Supplementary Note: Stepwise Substitutions in a Nanobody Modelled against a Bacterial 8-oxo-dGTP Diphosphatase

One glutamate on a helix of the target sets the character of this site. It sits among other acidic side chains, with a single arginine close by, so a binder meets a surface that is largely negative but not uniformly so. The target is a bacterial 8-oxo-dGTP diphosphatase, an enzyme that clears an oxidized nucleotide before it can be built into DNA. The binder is a nanobody, a single antibody domain that reaches its target mainly through three loops, CDR1, CDR2 and CDR3. All structures here are computed, and every effect on binding is likewise a structure prediction model's output, not a laboratory measurement.

Target sequence: MPFDVSIAMLGRHGRWLLQLRDDIDGIAAPGCWGLFGGHLESGETAEQALQRELIEEIGWCPANVRLWIRHSTAERTAHVFLGELQRDLHLLELNEGQDMVLASAAELRTGQILSPRLNELRPLAPTLKLLTGRLQDIQSD

Starting nanobody sequence: QVQLVESGGGLVQAEGSLRLSCLVSGDVIGIIWLGWYRQAPGKQREFVARINHKGITIYADSVRGRFTISKDNSKKTLYLQMGSLQPEDTAVYYCRLKKDYSYWGQGTQVTVSS

Residues are numbered sequentially along each chain, not by an antibody scheme. The glutamate described above is the target's Glu56. Its helical neighbours include Arg52, Glu53 and Glu57, while Glu41, Asp22, Asn95 and Glu96 lie in nearby loops. In the starting model, the nanobody's Arg96 (CDR3) forms salt bridges with Glu41 and Glu56, and its Lys98 (CDR3) does so with Glu53, Glu57 and Glu96. From CDR1, Ile32 packs against the target's Ile27 and Glu96, and Trp33 hydrogen-bonds to Glu96. This nanobody is the first baseline. Each step alters the current baseline, and a variant replaces it only when predicted to bind better.

Step 1 is Ile29→Pro, in CDR1 of the nanobody. Ile29 makes only slight contact with the target's Asp25 and Gly26. Our model estimates that Ile29→Pro does not change binding appreciably, and the baseline stays. Pro29 makes the same slight contacts, so a residue at this edge probably has little to contribute through its side chain.

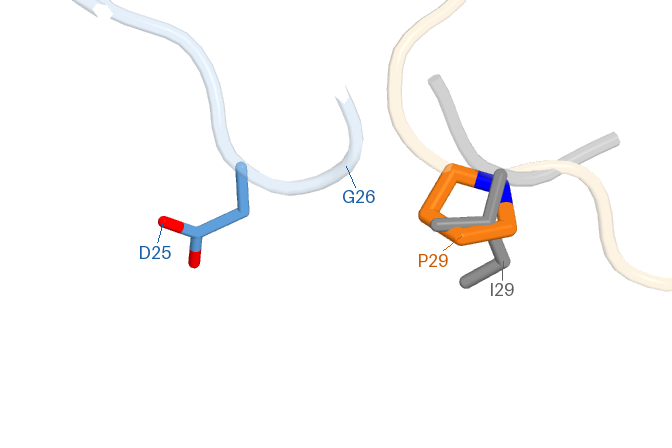
Close-up of Ile29→Pro, with the old side chain in gray, the new one in orange and the target's Asp25 and Gly26 in blue. These views use one predicted model apiece and draw its polar contacts as dashes; the description keeps to bonds found in a majority of the models.

Step 2 is Gly30→Leu, at the neighbouring CDR1 position. Gly30 lightly touches the target's Ile24, Asp25, Gly26 and Ile27. If the binder undergoes Gly30→Leu, its complex with the target is predicted to form far less readily, so the baseline is kept. The model gives no reliable placement for Leu30, and hence no new contacts to read. A plausible reason is size: leucine brings a bulky side chain to a place where glycine has none.

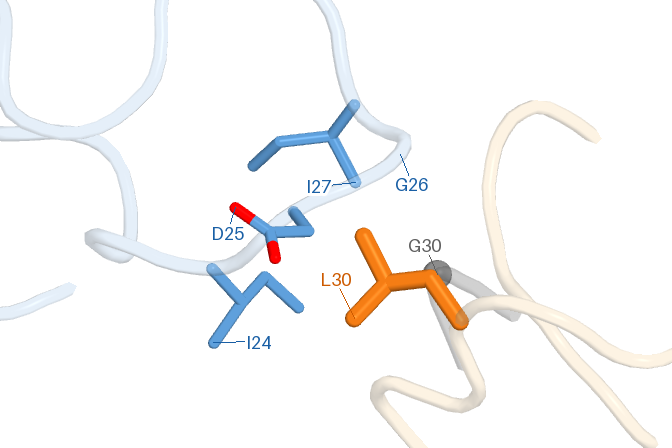
Close-up of Gly30→Leu, laid onto the earlier design's pose, with the target's Ile24, Asp25, Gly26 and Ile27.

Step 3 combines His53→Phe and Ile58→Met in CDR2 with Arg96→Tyr in CDR3. His53 hydrogen-bonds to the target's Asp22 and packs against Asp22 and Ile24; Ile58 packs against Asn95; Arg96 holds its salt bridges with Glu41 and Glu56, with the target's Arg52 nearby. Triple variant against baseline, in predicted binding: a large advantage to the baseline, which remains. No trustworthy pose emerges. Losing the positive charge of Arg96 beside two glutamates may contribute, but the three substitutions cannot be separated.

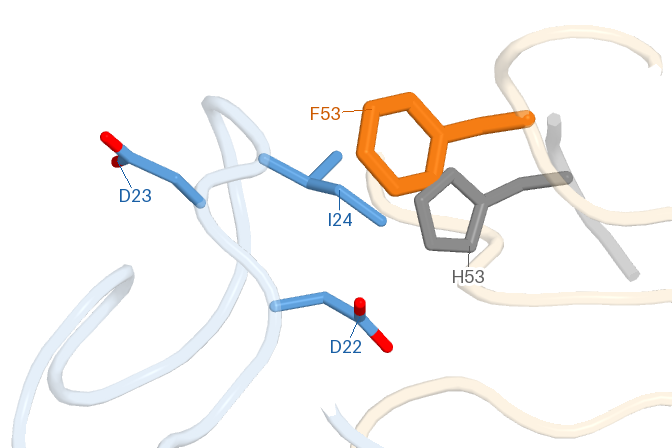
Close-up of His53→Phe, with the target's Asp22, Asp23 and Ile24.

Step 4 is Arg50→Gly, in CDR2. The side chain of Arg50 hydrogen-bonds to the backbone of the target's Glu56 and Asn95. Under Arg50→Gly, predicted binding to the target is far worse, and the baseline is unchanged. The variant's interface is not modelled with confidence. Glycine has no side chain with which to replace the arginine's contacts, which probably accounts for at least part of the loss.

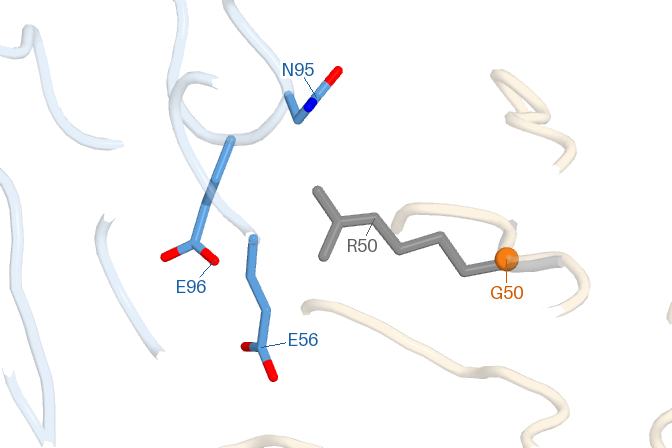
Close-up of Arg50→Gly, laid onto the earlier design's pose, with the target's Glu56, Asn95 and Glu96.

Step 5 joins Ile58→Met in CDR2 to Tyr101→Pro and Ser102→Ala in CDR3. Ile58 packs against the target's Asn95, Tyr101 against Phe3 and His39, and Ser102 lightly touches Glu41. Our model estimates that this trio strongly diminishes binding, so it is not carried forward. The new side chains have no dependable placement. Proline lacks tyrosine's aromatic ring, which could matter next to Phe3 and His39, yet the result belongs to the trio and not to any one member.

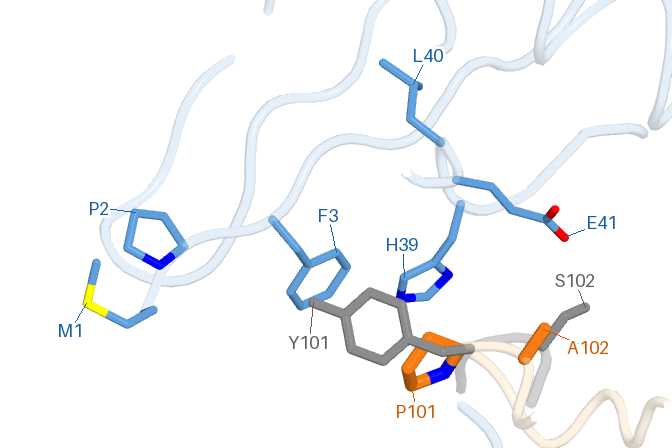
Close-up of Tyr101→Pro and Ser102→Ala, with the target's Met1, Pro2, Phe3, His39, Leu40 and Glu41.

Step 6 is Arg96→Asn, in CDR3, tested alone. As before, Arg96 bridges the target's Glu41 and Glu56 and lies close to Arg52. If the binder undergoes Arg96→Asn, its complex with the target is expected to form far less readily; the baseline holds. Again there is no firm pose for the variant. Asparagine is polar but uncharged, so it cannot form a salt bridge with either glutamate, and that is the likely cause.

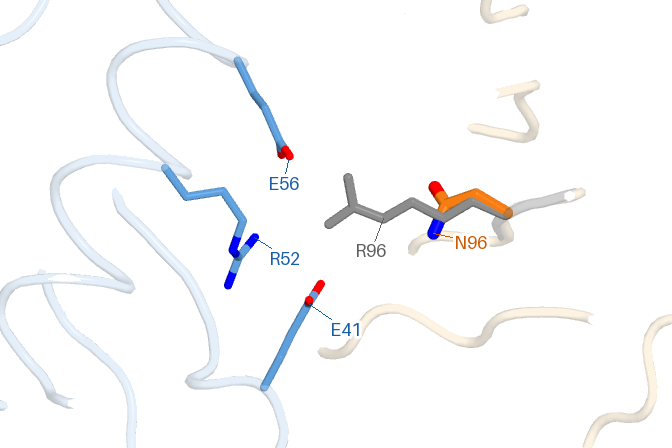
Close-up of Arg96→Asn, laid onto the earlier design's pose, with the target's Glu41, Arg52 and Glu56.

Step 7 brings together Ile29→Ser in CDR1, Ile58→Asn in CDR2 and Tyr101→Arg in CDR3. Ile29 lightly touches the target's Asp25 and Gly26, Ile58 packs against Asn95, and Tyr101 packs against Phe3 and His39. Triple variant against baseline, in predicted binding: advantage to the variant, which becomes the new baseline. Ser29 and Asn58 make light contact with Asp25 and Asn95, and Arg101 packs against His39. Arg50 loses its hydrogen bonds to the target's backbone, so the listed contacts do not explain the gain. An added positive charge near an acidic surface may help, but no single substitution can be credited.

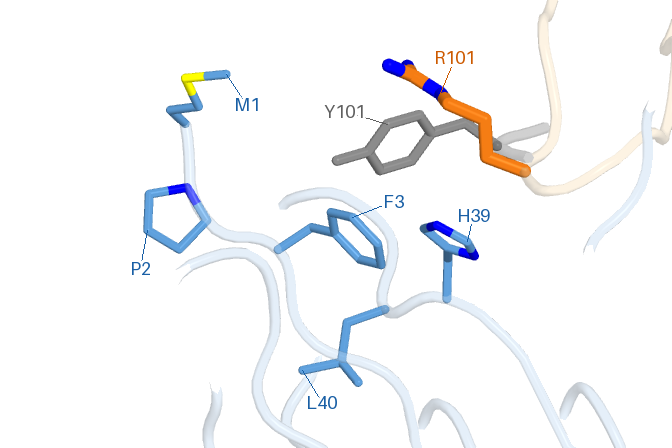
Close-up of Tyr101→Arg, with the target's Met1, Pro2, Phe3, His39 and Leu40.

Step 8 is Gly30→Asn, in CDR1. In this baseline, Gly30 shares a backbone-to-backbone hydrogen bond with the target's Asp25. Under Gly30→Asn, predicted binding to the target is worse, and the baseline stays. Asn30 packs against Gly26, and the bond with Asp25 is no longer seen. The added bulk probably disturbs the close approach of the two backbones.

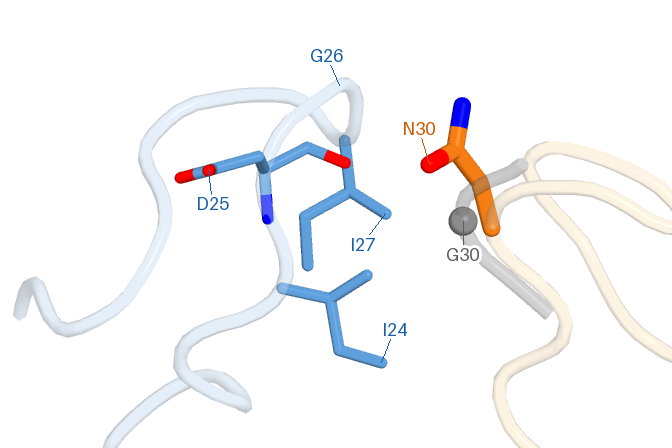
Close-up of Gly30→Asn, with the target's Ile24, Asp25, Gly26 and Ile27.

Step 9 is Arg96→Lys, in CDR3, where the arginine contacts the target's Glu41 and Glu56 near Arg52. Our model estimates that Arg96→Lys boosts binding, and the variant becomes the baseline. Lys96 keeps the salt bridge with Glu56 but not the one with Glu41, while the nanobody's Tyr37, a framework residue, gains a hydrogen bond to Glu56. Lysine preserves the positive charge, which fits continued binding; why it should surpass arginine is less clear from the contacts.

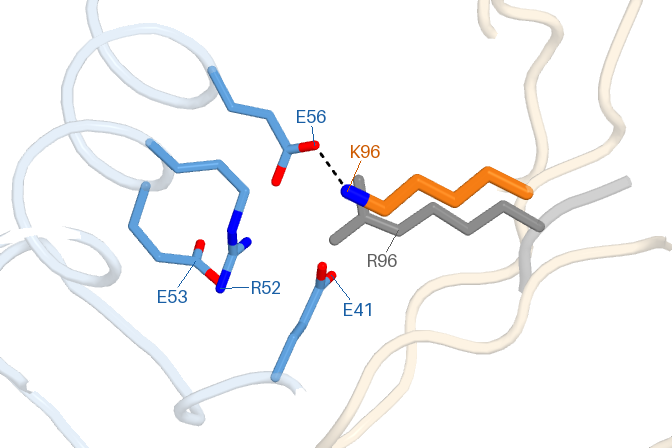
Close-up of Arg96→Lys, with the target's Glu41, Arg52, Glu53 and Glu56.

Step 10 combines Gly30→Arg and Ile32→Val in CDR1 with Lys98→Leu in CDR3. Gly30 touches the target's Ile24 to Ile27 lightly, Ile32 packs against Ile27 and Glu96, and Lys98 forms salt bridges with Glu53, Glu56, Glu57 and Glu96. If the binder undergoes all three, its complex with the target is predicted to form far less readily, and the baseline remains. The variant's contacts are not resolved. Replacing lysine with an uncharged leucine amid four glutamates is a likely contributor, though not an isolated one.

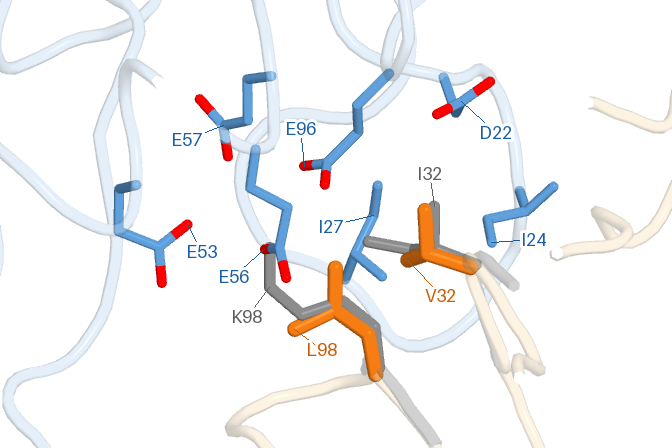
Close-up of Lys98→Leu and Ile32→Val, laid onto the earlier design's pose, with the target's Asp22, Ile24, Ile27, Glu53, Glu56, Glu57 and Glu96.

Step 11 joins Ile31→Thr in CDR1 to Asp100→Gln and Arg101→Thr in CDR3. Ile31 grazes the target's Ile24, the backbone of Asp100 hydrogen-bonds to His39, and Arg101 packs against His39. Triple variant against baseline, in predicted binding: a large advantage to the baseline, which is retained. Gln100 keeps the backbone bond to His39, packs against Ile27 and adds a side-chain hydrogen bond to the backbone of Ala28; Thr31 and Thr101 keep their predecessors' contacts. The nanobody's Trp104 loses a hydrogen bond to Glu41, but the contacts alone do not account for so large a drop.

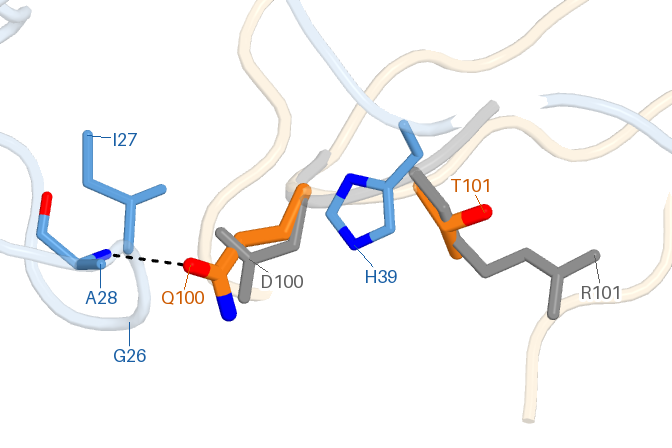
Close-up of Asp100→Gln and Arg101→Thr, with the target's Gly26, Ile27, Ala28 and His39.

Step 12 is Gly30→Ser, in CDR1, where glycine lightly touches the target's Ile24, Asp25, Gly26 and Ile27. Under Gly30→Ser, predicted binding to the target is essentially unaffected, so the baseline stays. The side chain of Ser30 hydrogen-bonds to the backbone of Asp25, and the residue packs against Gly26. Serine is small, which probably explains why it is tolerated.

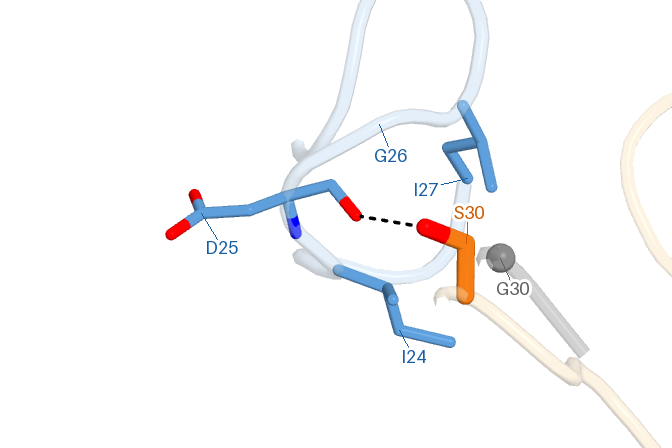
Close-up of Gly30→Ser, with the target's Ile24, Asp25, Gly26 and Ile27.

Step 13 is Ile32→Leu, in CDR1. Ile32 packs against the target's Ile27 and Glu96. Our model estimates that Ile32→Leu leaves binding about the same, and the baseline is unchanged. Leu32 retains both contacts and also packs against Asp22 and Ile24. The two side chains are equal in size and similarly greasy, which suits a near tie.

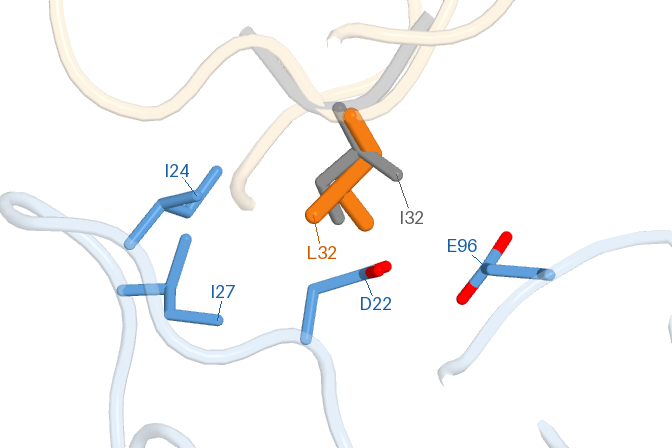
Close-up of Ile32→Leu, with the target's Asp22, Ile24, Ile27 and Glu96.

Step 14 combines Ile32→Met in CDR1 with Lys96→Arg and Ser102→Ala in CDR3. Ile32 packs against the target's Ile27 and Glu96, Lys96 forms a salt bridge with Glu56 near Arg52, and Ser102 lightly touches Glu41. If the binder undergoes these substitutions, its complex with the target is predicted to form more readily, and the variant becomes the baseline. Met32 and Ala102 keep the earlier contacts, while Arg96 bridges both Glu41 and Glu56. Trp33 now packs against Glu96, although Lys98 loses its salt bridge with Glu56. The regained link to Glu41 may help, but the gain belongs to the set.

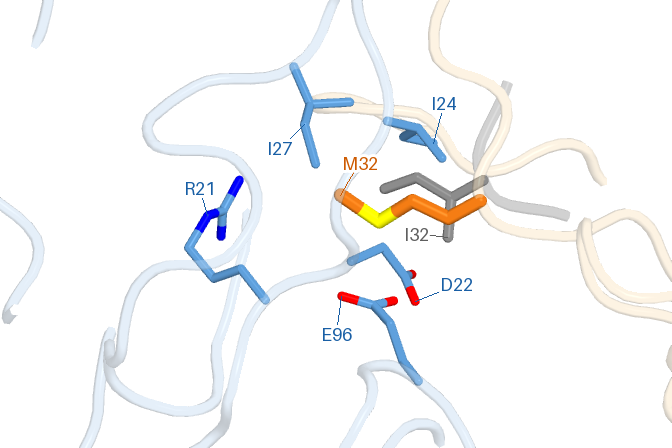
Close-up of Ile32→Met, with the target's Arg21, Asp22, Ile24, Ile27 and Glu96.

Step 15 is Gly30→Tyr, in CDR1, replacing the glycine whose backbone hydrogen-bonds to that of the target's Asp25. Variant against baseline, in predicted binding: a large advantage to the baseline, which stays. Tyr30 hydrogen-bonds to Asp22 and packs against Asp22 and Ile24. Elsewhere, Trp33 no longer packs against Glu96, and the nanobody's Asp100 loses both a salt bridge with Arg21 and its packing against Ile27. The large ring probably shifts the fit, costing more than its own contacts return.

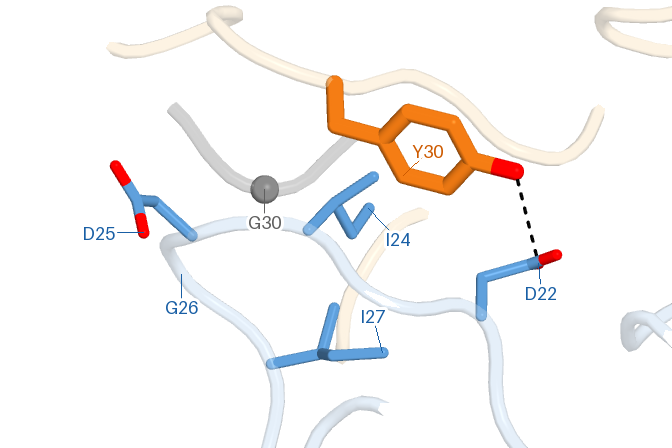
Close-up of Gly30→Tyr, with the target's Asp22, Ile24, Asp25, Gly26 and Ile27.

Step 16 joins Met32→Phe in CDR1 to Arg96→Tyr and Arg101→Gln in CDR3. Met32 packs against the target's Ile27 and Glu96, Arg96 bridges Glu41 and Glu56, and Arg101 packs against His39. Under this triple substitution, predicted binding to the target is far worse, and the baseline is kept. The model settles on no clear pose. Two positive charges disappear from a surface facing many acids, a probable factor, though the share of each substitution is unknown.

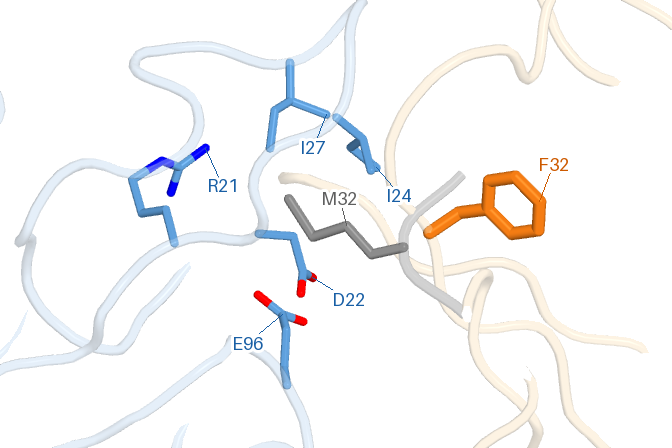
Close-up of Met32→Phe, laid onto the earlier design's pose, with the target's Arg21, Asp22, Ile24, Ile27 and Glu96.

The best design overall is the one from step 14. It differs from the start by Ile29→Ser, Ile32→Met, Ile58→Asn, Tyr101→Arg and Ser102→Ala, and is predicted to bind far better than the starting nanobody.

Final nanobody sequence: QVQLVESGGGLVQAEGSLRLSCLVSGDVSGIMWLGWYRQAPGKQREFVARINHKGITNYADSVRGRFTISKDNSKKTLYLQMGSLQPEDTAVYYCRLKKDRAYWGQGTQVTVSS

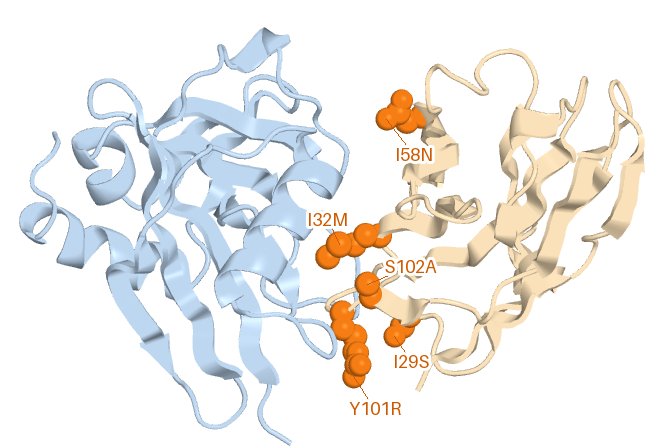
The whole final complex, with the target in pale blue, the nanobody in pale orange and the side chains that differ from the start as orange spheres.

Taken together, the predictions favor a binder that meets this target's acids with well-placed positive charge. Position 96 carries the clearest lesson: arginine and lysine both serve beside Glu41 and Glu56, asparagine alone is predicted to be far worse, and tyrosine appears only in combinations that fare badly. Lys98, facing Glu53, Glu57 and Glu96, seems to want the same charge, though its only replacement came with two others. Arg50 is best kept over glycine, even though its hydrogen bonds to the target's backbone are not essential in later models.

Position 30 favors a very small residue against Asp25 and Gly26: glycine and serine are predicted to be equivalent, asparagine worse, and leucine and tyrosine much worse. Position 32 suits a flexible or branched greasy side chain against Ile27, with isoleucine and leucine nearly equal and methionine present in the best design. At position 101, arginine against His39 accompanies a predicted gain, but was never tested alone. His53, facing Asp22, and Asp100, near Arg21 and His39, are sensible to retain, with the caution that each was replaced only alongside other residues. What the predictions advise against most firmly is removing the charge at position 96 or placing bulk at position 30.